Interviewer: The target is the ribonuclease P protein component from Alphaproteobacteria: MPATLTKRAEFLAAARGGRAFSRGFVLQGRRRRAEEPGEGVRVGFTCSKKVGNAVARNRAKRRLREIARAVLPEHGRPGWDYVLIGRAGATGSRDFALMTEELSRALGELHGGAS

The starting minibinder is: GLEINPDLGIQPFESEEDFKKAAEKEIKKYIIKAVVVTRVILPEDATEEEILEVAEILREQVGVSEEESKLLTGVWQDPETGKYIVRMYLLILQ

This is the structural model for those sequences.
Amino acid sequence: MPATLTKRAEFLAAARGGRAFSRGFVLQGRRRRAEEPGEGVRVGFTCSKKVGNAVARNRAKRRLREIARAVLPEHGRPGWDYVLIGRAGATGSRDFALMTEELSRALGELHGGAS
Amino acid sequence: GLEINPDLGIQPFESEEDFKKAAEKEIKKYIIKAVVVTRVILPEDATEEEILEVAEILREQVGVSEEESKLLTGVWQDPETGKYIVRMYLLILQ
Repeated sequence: MPATLTKRAEFLAAARGGRAFSRGFVLQGRRRRAEEPGEGVRVGFTCSKKVGNAVARNRAKRRLREIARAVLPEHGRPGWDYVLIGRAGATGSRDFALMTEELSRALGELHGGAS
Repeated sequence: GLEINPDLGIQPFESEEDFKKAAEKEIKKYIIKAVVVTRVILPEDATEEEILEVAEILREQVGVSEEESKLLTGVWQDPETGKYIVRMYLLILQ
């Protein structure tokens, strides 16, 4: 399991990176600079405000953690920070197998478009 | 494909370079504290509402309102993949 981002500054730094949009969520990612602390793959989880109340947001985040655990060990790149963002009407209910496939594809798109 | 409604503030371009030129010109109209730049890859069947959802998320992450910021959004197709690429410059106003 990748390490979890917990600091606001880490989330803001990822917001300046690239994004790949999918049906189940939004993926953000950036490559850390060489002088930055941290090793391996790191991932954060959040939701847009439109996802709903705390129960809806916690459900979305739990599902995002599940797909991250399934996909990032194989498809995440060392030295990268990712953020998975829950989408209203999608993240809380979309089929888990589709979301894992979407994350694999989104990582490929993000890595291929990164410069 | 993606239909662009100019009333939503999203403008099509032929390339990223064309968007950058237009954005640099537009940025000069404002007194800017900071700029947040992001690139968004969309599936072929993405909608303008989905682009606007990404913009709302970006403002939330940065912690600014629409009154405190100006969003410049351009879209073009990647010639290799056919997917739409969206570039967003979120100008944080002084």

All structures and binding effects here are computed, not measured.

Describe the change in predicted affinity resulting from the binder mutations Glu53Asp + Glu60Trp.

Designer: Predicted affinity falls. In the binder's second helix, Glu53 forms a salt bridge with target Arg87, and Glu60 hydrogen-bonds to the backbone of target Lys49. The mutant has no reliable pose, so I can only infer that these polar links suffer.

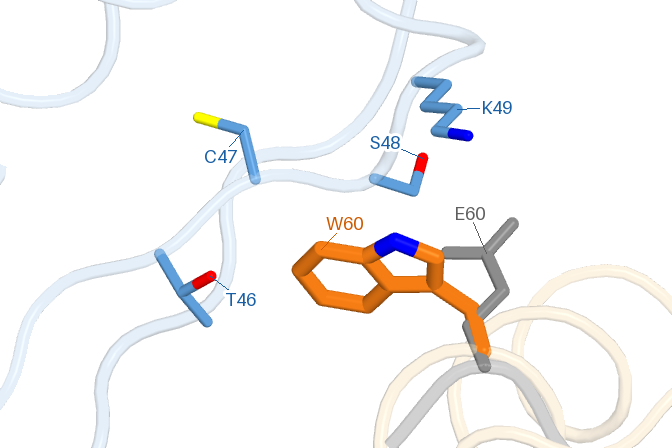
Glu60Trp beside target Thr46, Cys47, Ser48 and Lys49, with the old side chain gray, the new one orange and target residues blue. In every panel, a dashed line is a polar contact in that particular model; the text counts only contacts that most of the models share.

Interviewer: Characterise the binding outcome of Leu42Tyr + Pro43Tyr + Glu53Asp + Glu60Asp.

Designer: Predicted binding is severely impaired. Leu42, on the binder's first strand, rests against target Phe21, which loop residue Pro43 just grazes. Tyrosines might crowd that spot, or the shorter acids might miss their partners, but no dependable structure shows which.

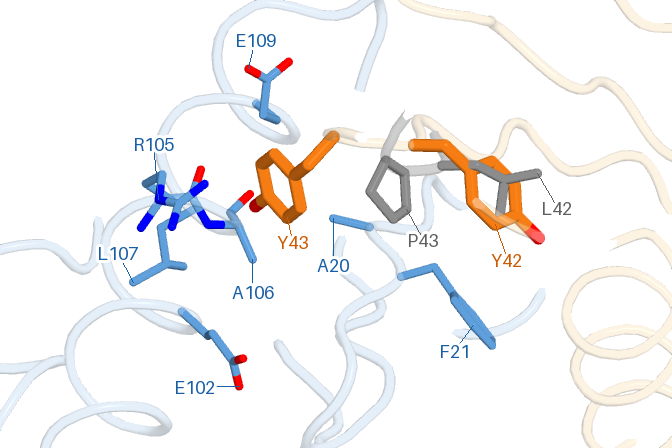
Pro43Tyr + Leu42Tyr near target Ala20, Phe21, Arg105 and Glu109.

Interviewer: Does Glu50Asp cost us anything in binding?

Designer: No real cost; predicted binding holds. The shorter helix residue still contacts target Phe21 and pairs with Arg87, so its lost salt bridge to Arg23 seems dispensable. Without a gain, the start remains the best design so far.

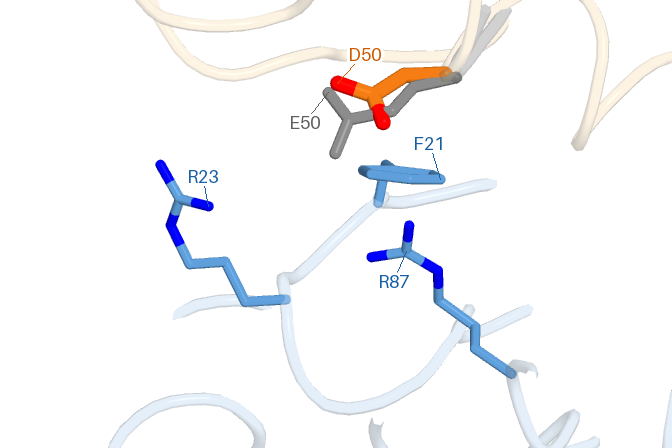
Glu50Asp with target Phe21, Arg23 and Arg87.

Interviewer: Is binding preserved, improved or reduced following Val54Trp?

Designer: Greatly reduced, by prediction. Val54 sits on the binder's helix against target Phe21. The mutant cannot be placed with confidence, plausibly because tryptophan is too large for that space.

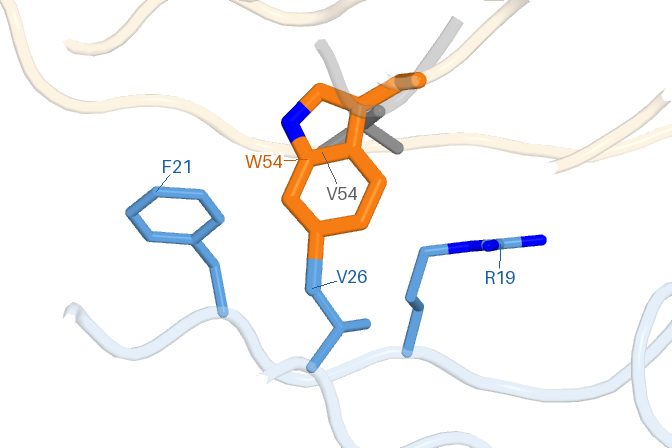
Val54Trp with target Arg19, Phe21 and Val26.

Interviewer: Describe the change in affinity from Thr38Ser + Glu50Phe + Glu53Leu + Ile57Met.

Designer: Predicted affinity falls sharply. Hydrophobic side chains replace the acids facing target Arg23 and Arg87, while the residues lying against Arg19 and Ile85 also change. Lost charge pairing is a likely contributor, but the pose is uncertain and no mutation is isolated.

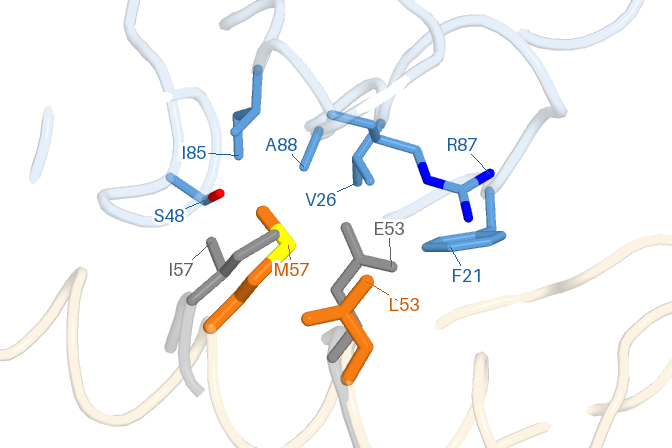
Ile57Met + Glu53Leu laid onto the earlier design's pose, near target Phe21, Ser48, Ile85 and Arg87.

Interviewer: Characterise the outcome of Thr38Ile.

Designer: Modelled binding is impaired. Thr38, on the binder's strand, hydrogen-bonds to target Arg19 and the backbone of Gly17. Isoleucine keeps the branched shape but lacks the hydroxyl, which may explain why no convincing complex emerges.

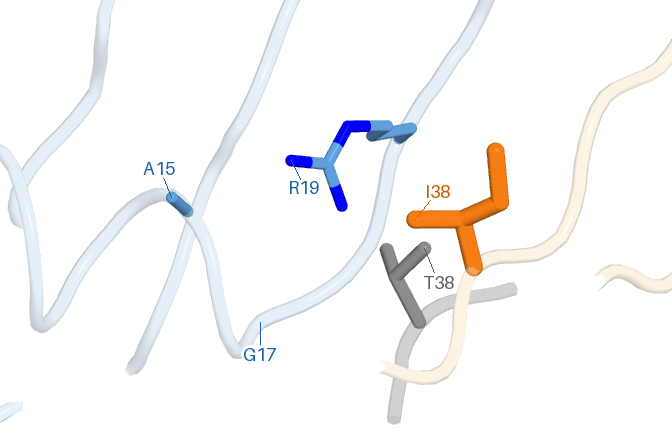
Thr38Ile with target Ala15, Gly17 and Arg19.

Interviewer: Does Val40Ser + Ile57Thr cost us anything?

Designer: Yes, much predicted binding is lost. Val40 lies against target Arg19, and Ile57 against target Ser48 and Ile85. Smaller, polar replacements probably weaken this packing, though their placement is unresolved.

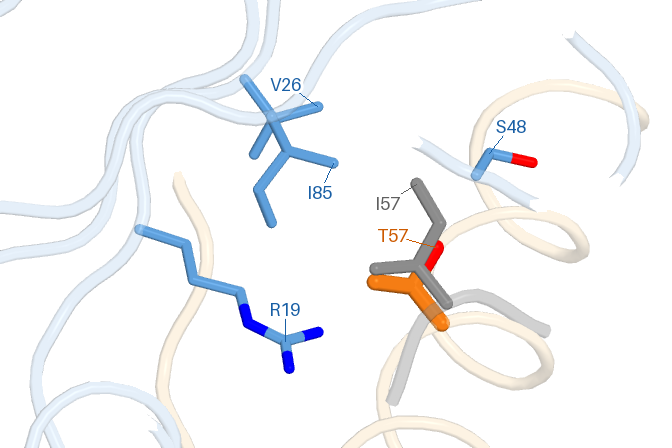
Ile57Thr with target Arg19, Val26, Ser48 and Ile85.

Interviewer: Is binding preserved, improved or reduced following Asp45His + Lys83Thr?

Designer: Reduced, in the prediction. Asp45, in a binder loop, pairs with target Arg23, and Lys83, on the third strand, with target Glu109. There is no trustworthy new pose, but neither replacement should sustain its salt bridge.

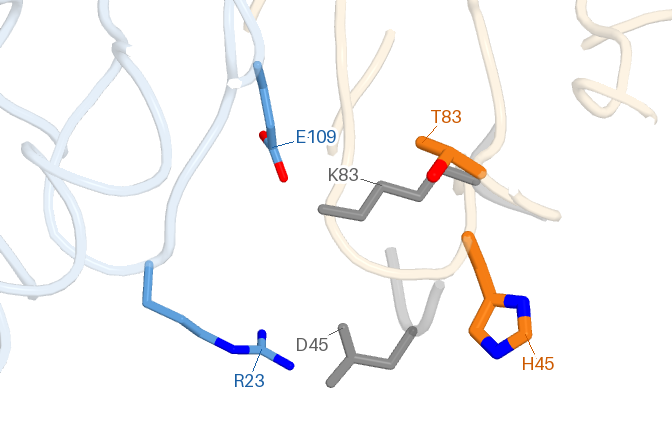
Asp45His + Lys83Thr laid onto the earlier design's pose, with target Arg23 and Glu109.

Interviewer: How does affinity change with Glu60Val + Lys83Arg?

Designer: Predicted affinity drops steeply, so we still keep the start. Valine cannot reproduce the side-chain hydrogen bond to target Lys49 and suits helices less well, while arginine retains the charge facing target Glu109. With the complex uncertain, either could be responsible.

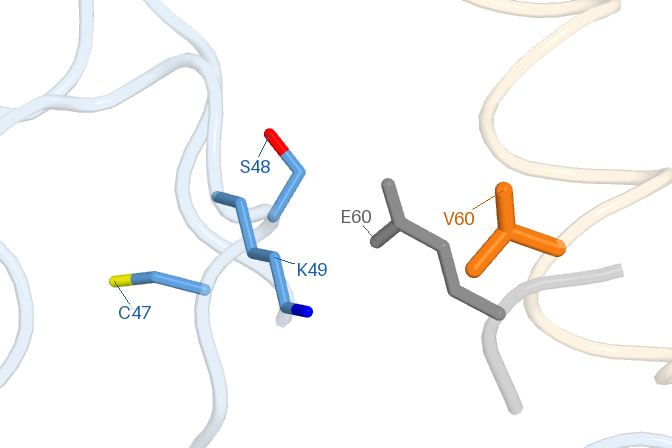
Glu60Val with target Cys47, Ser48 and Lys49.

Interviewer: Characterise the outcome of Val37Glu + Ile41Tyr + Glu50Asp + Glu60Trp.

Designer: Predicted binding is greatly improved, and all four mutations enter the best design so far. Tyr41 keeps the strand's backbone hydrogen bonds to target Arg19 and Phe21, and extends its packing from Glu109 to Ala20 and Leu110. Glu37, like valine, only brushes target Arg16, and Asp50 lacks the earlier salt bridges. Trp60 trades target Lys49 for Thr46, Cys47 and Ser48, while binder Ile57 loses touch with that serine. This mutant alone cannot apportion credit.

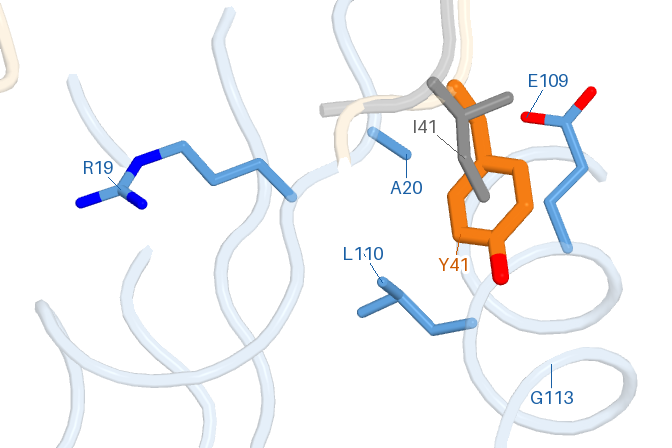
Ile41Tyr with target Arg19, Ala20, Glu109, Leu110 and Gly113.

Interviewer: Does Asp45Glu cost that design anything?

Designer: No, predicted binding roughly holds, though the mutation is not kept. The longer loop residue loses its salt bridge to target Arg23, while binder Asp50 gains one to target Arg87, perhaps compensating.

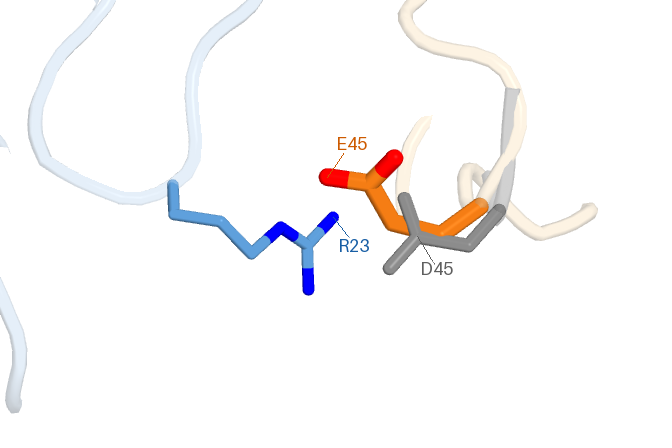
Asp45Glu with target Arg23.

Interviewer: Is binding preserved, improved or reduced following Tyr41Ile?

Designer: Predicted binding is greatly reduced. Isoleucine still touches target Glu109 but loses Ala20, Leu110 and the backbone bond to Arg19. Binder Asp50 pairing with target Arg87 does not make up for that. This reversal isolates Tyr41 as important, probably because its ring spans the target's strand and helix, so it stays.

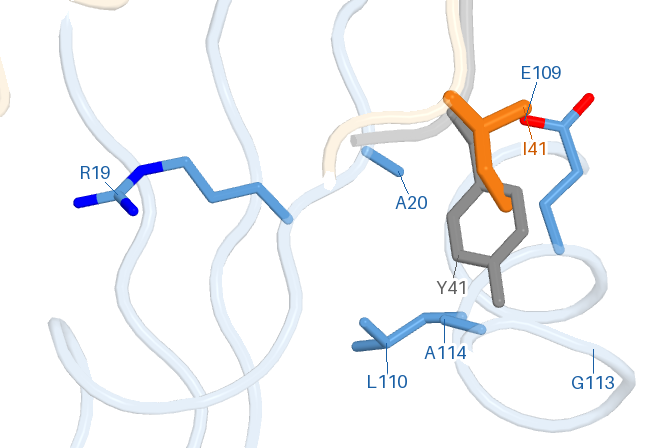
Tyr41Ile with target Arg19, Ala20, Glu109 and Leu110.

Interviewer: Describe the change in affinity from Val36Phe + Asp45Val + Glu56Phe + Gln61Lys.

Designer: Predicted affinity falls a long way. The acids pairing with target Arg23 and Lys50 disappear, and a bulkier residue faces Arg16. Gln61, which hydrogen-bonds to target Arg19 and Gln28, becomes positive. No firm pose results, but I suspect a charge mismatch with this basic surface.

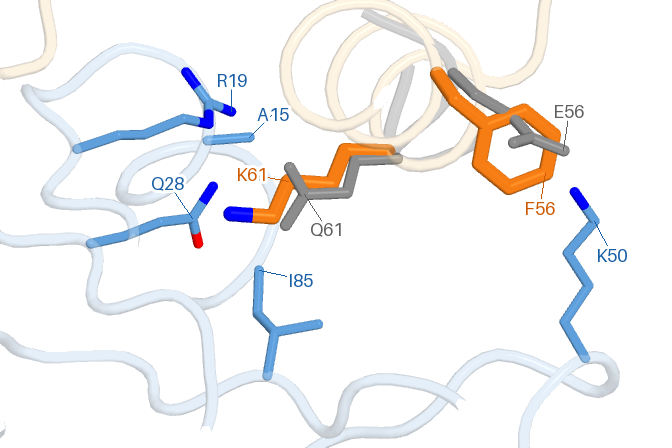
Gln61Lys + Glu56Phe laid onto the earlier design's pose, near target Arg19, Gln28 and Lys50.

Interviewer: Characterise the outcome of Val62Phe.

Designer: Computed binding improves, giving the best design so far. Val62, on the binder's second helix, has no consistent target contact. Phenylalanine reaches Leu12, Ala15 and Arg16 on a target helix, apparently covering nonpolar surface beyond valine's reach.

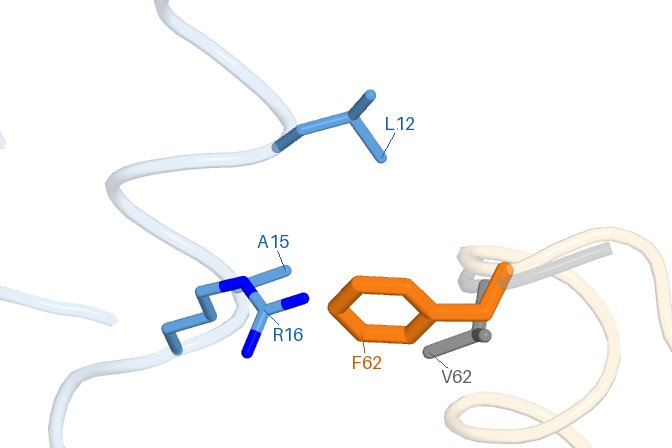
Val62Phe with target Leu12, Ala15 and Arg16.

Interviewer: Does Tyr41Phe + Asp50Leu + Glu53Arg + Leu58Phe cost us anything?

Designer: Yes, the predicted loss is large. Binder position 41 loses its hydroxyl, 50 loses its charge, and 58 grows beside target Arg19. Arg53 could also repel target Arg87, formerly a salt-bridge partner. The mutant has no credible pose, and these causes cannot be separated.

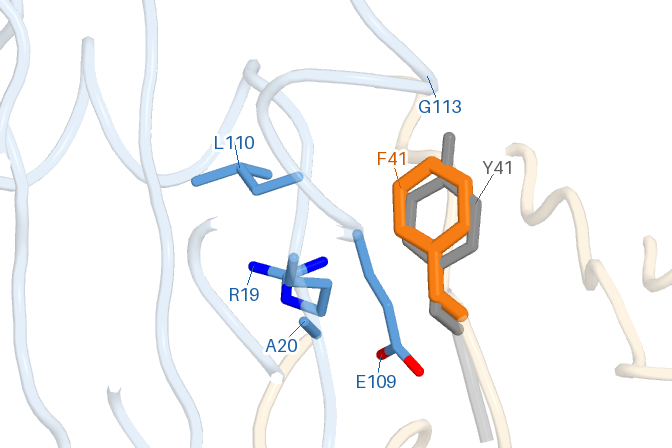
Tyr41Phe with target Arg19, Ala20, Glu109 and Leu110.

Interviewer: Is binding preserved, improved or reduced following Glu37Ala + Glu56Leu + Gln61Met + Phe62Val?

Designer: Much reduced, as modelled. Ala37 stays peripheral, but Leu56 gives up the salt bridge to target Lys50. Met61 exchanges hydrogen bonds for packing against target Thr46 and Ile85, and Val62 scarcely reaches target Leu12. Binder Tyr41 and Glu53 also lose contact with target Leu110 and Phe21, respectively. These losses probably add up.

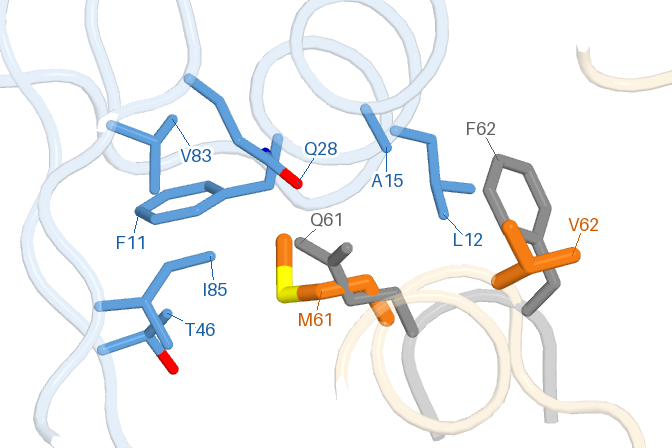
Gln61Met + Phe62Val near target Leu12, Ala15, Gln28, Thr46 and Ile85.

Interviewer: Describe the change in affinity from Leu42Phe + Trp60Glu.

Designer: Predicted affinity rises, and both are kept. Phe42 maintains the contact with target Phe21, now between aromatic residues. Glu60 restores the hydrogen bond to the backbone of target Lys49. Binder Ile57 regains target Ser48, although binder Glu53 slips off target Phe21. Either mutation, or both, could supply the gain.

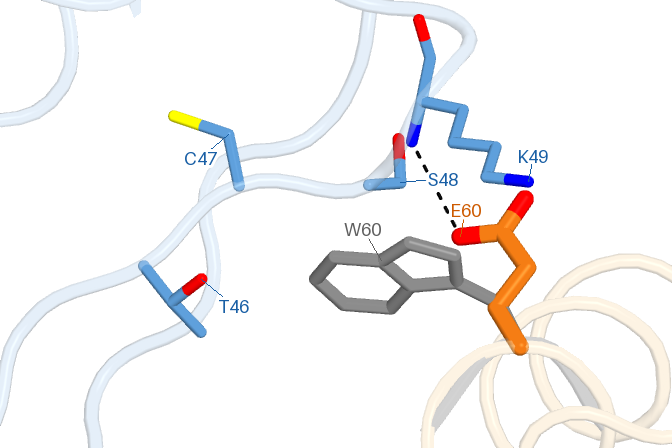
Trp60Glu with target Thr46, Cys47, Ser48 and Lys49.

Interviewer: Which design is best overall?

Designer: The one carrying Val37Glu + Ile41Tyr + Leu42Phe + Glu50Asp + Val62Phe. It is predicted to bind far better than the start, with a confidently modelled interface.

Its sequence is: GLEINPDLGIQPFESEEDFKKAAEKEIKKYIIKAVVETRVYFPEDATEEDILEVAEILREQFGVSEEESKLLTGVWQDPETGKYIVRMYLLILQ

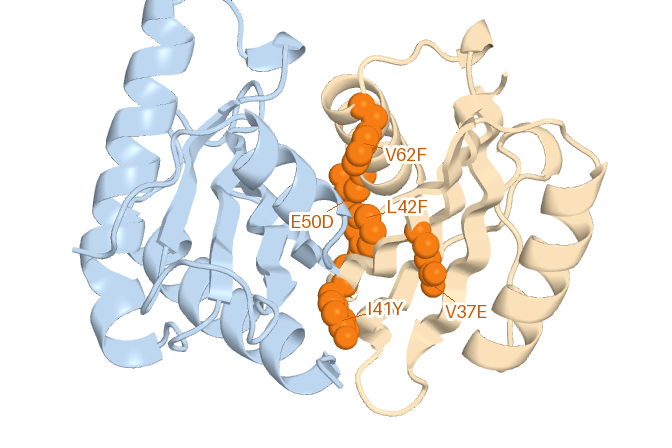
The final complex, with the target pale blue, the binder pale orange and side chains that differ from the start as orange spheres.

Interviewer: What does this target want from a binder?

Designer: The predictions favor a strand paired with the backbone of target Arg19 and Phe21, carrying hydrogen-bonding Thr38 and the broad ring of Tyr41. Against target Phe21, they favor a hydrophobic binder residue at 42, phenylalanine in the best design, and compact Val54. Aromatic Phe62 adds packing against the target helix around Leu12.

With less certainty, since the evidence comes from combined mutations, they favor keeping the binder's nonpolar Val40 and Ile57, polar Gln61 and positive Lys83, with acids at 45, 50, 53, 56 and 60 facing the basic surface. Either acid serves at 45 and 50. They disfavor tryptophan's bulk at 54, isoleucine at 38 or 41, and combinations that strip away the acids or put positive charge beside the target's arginines.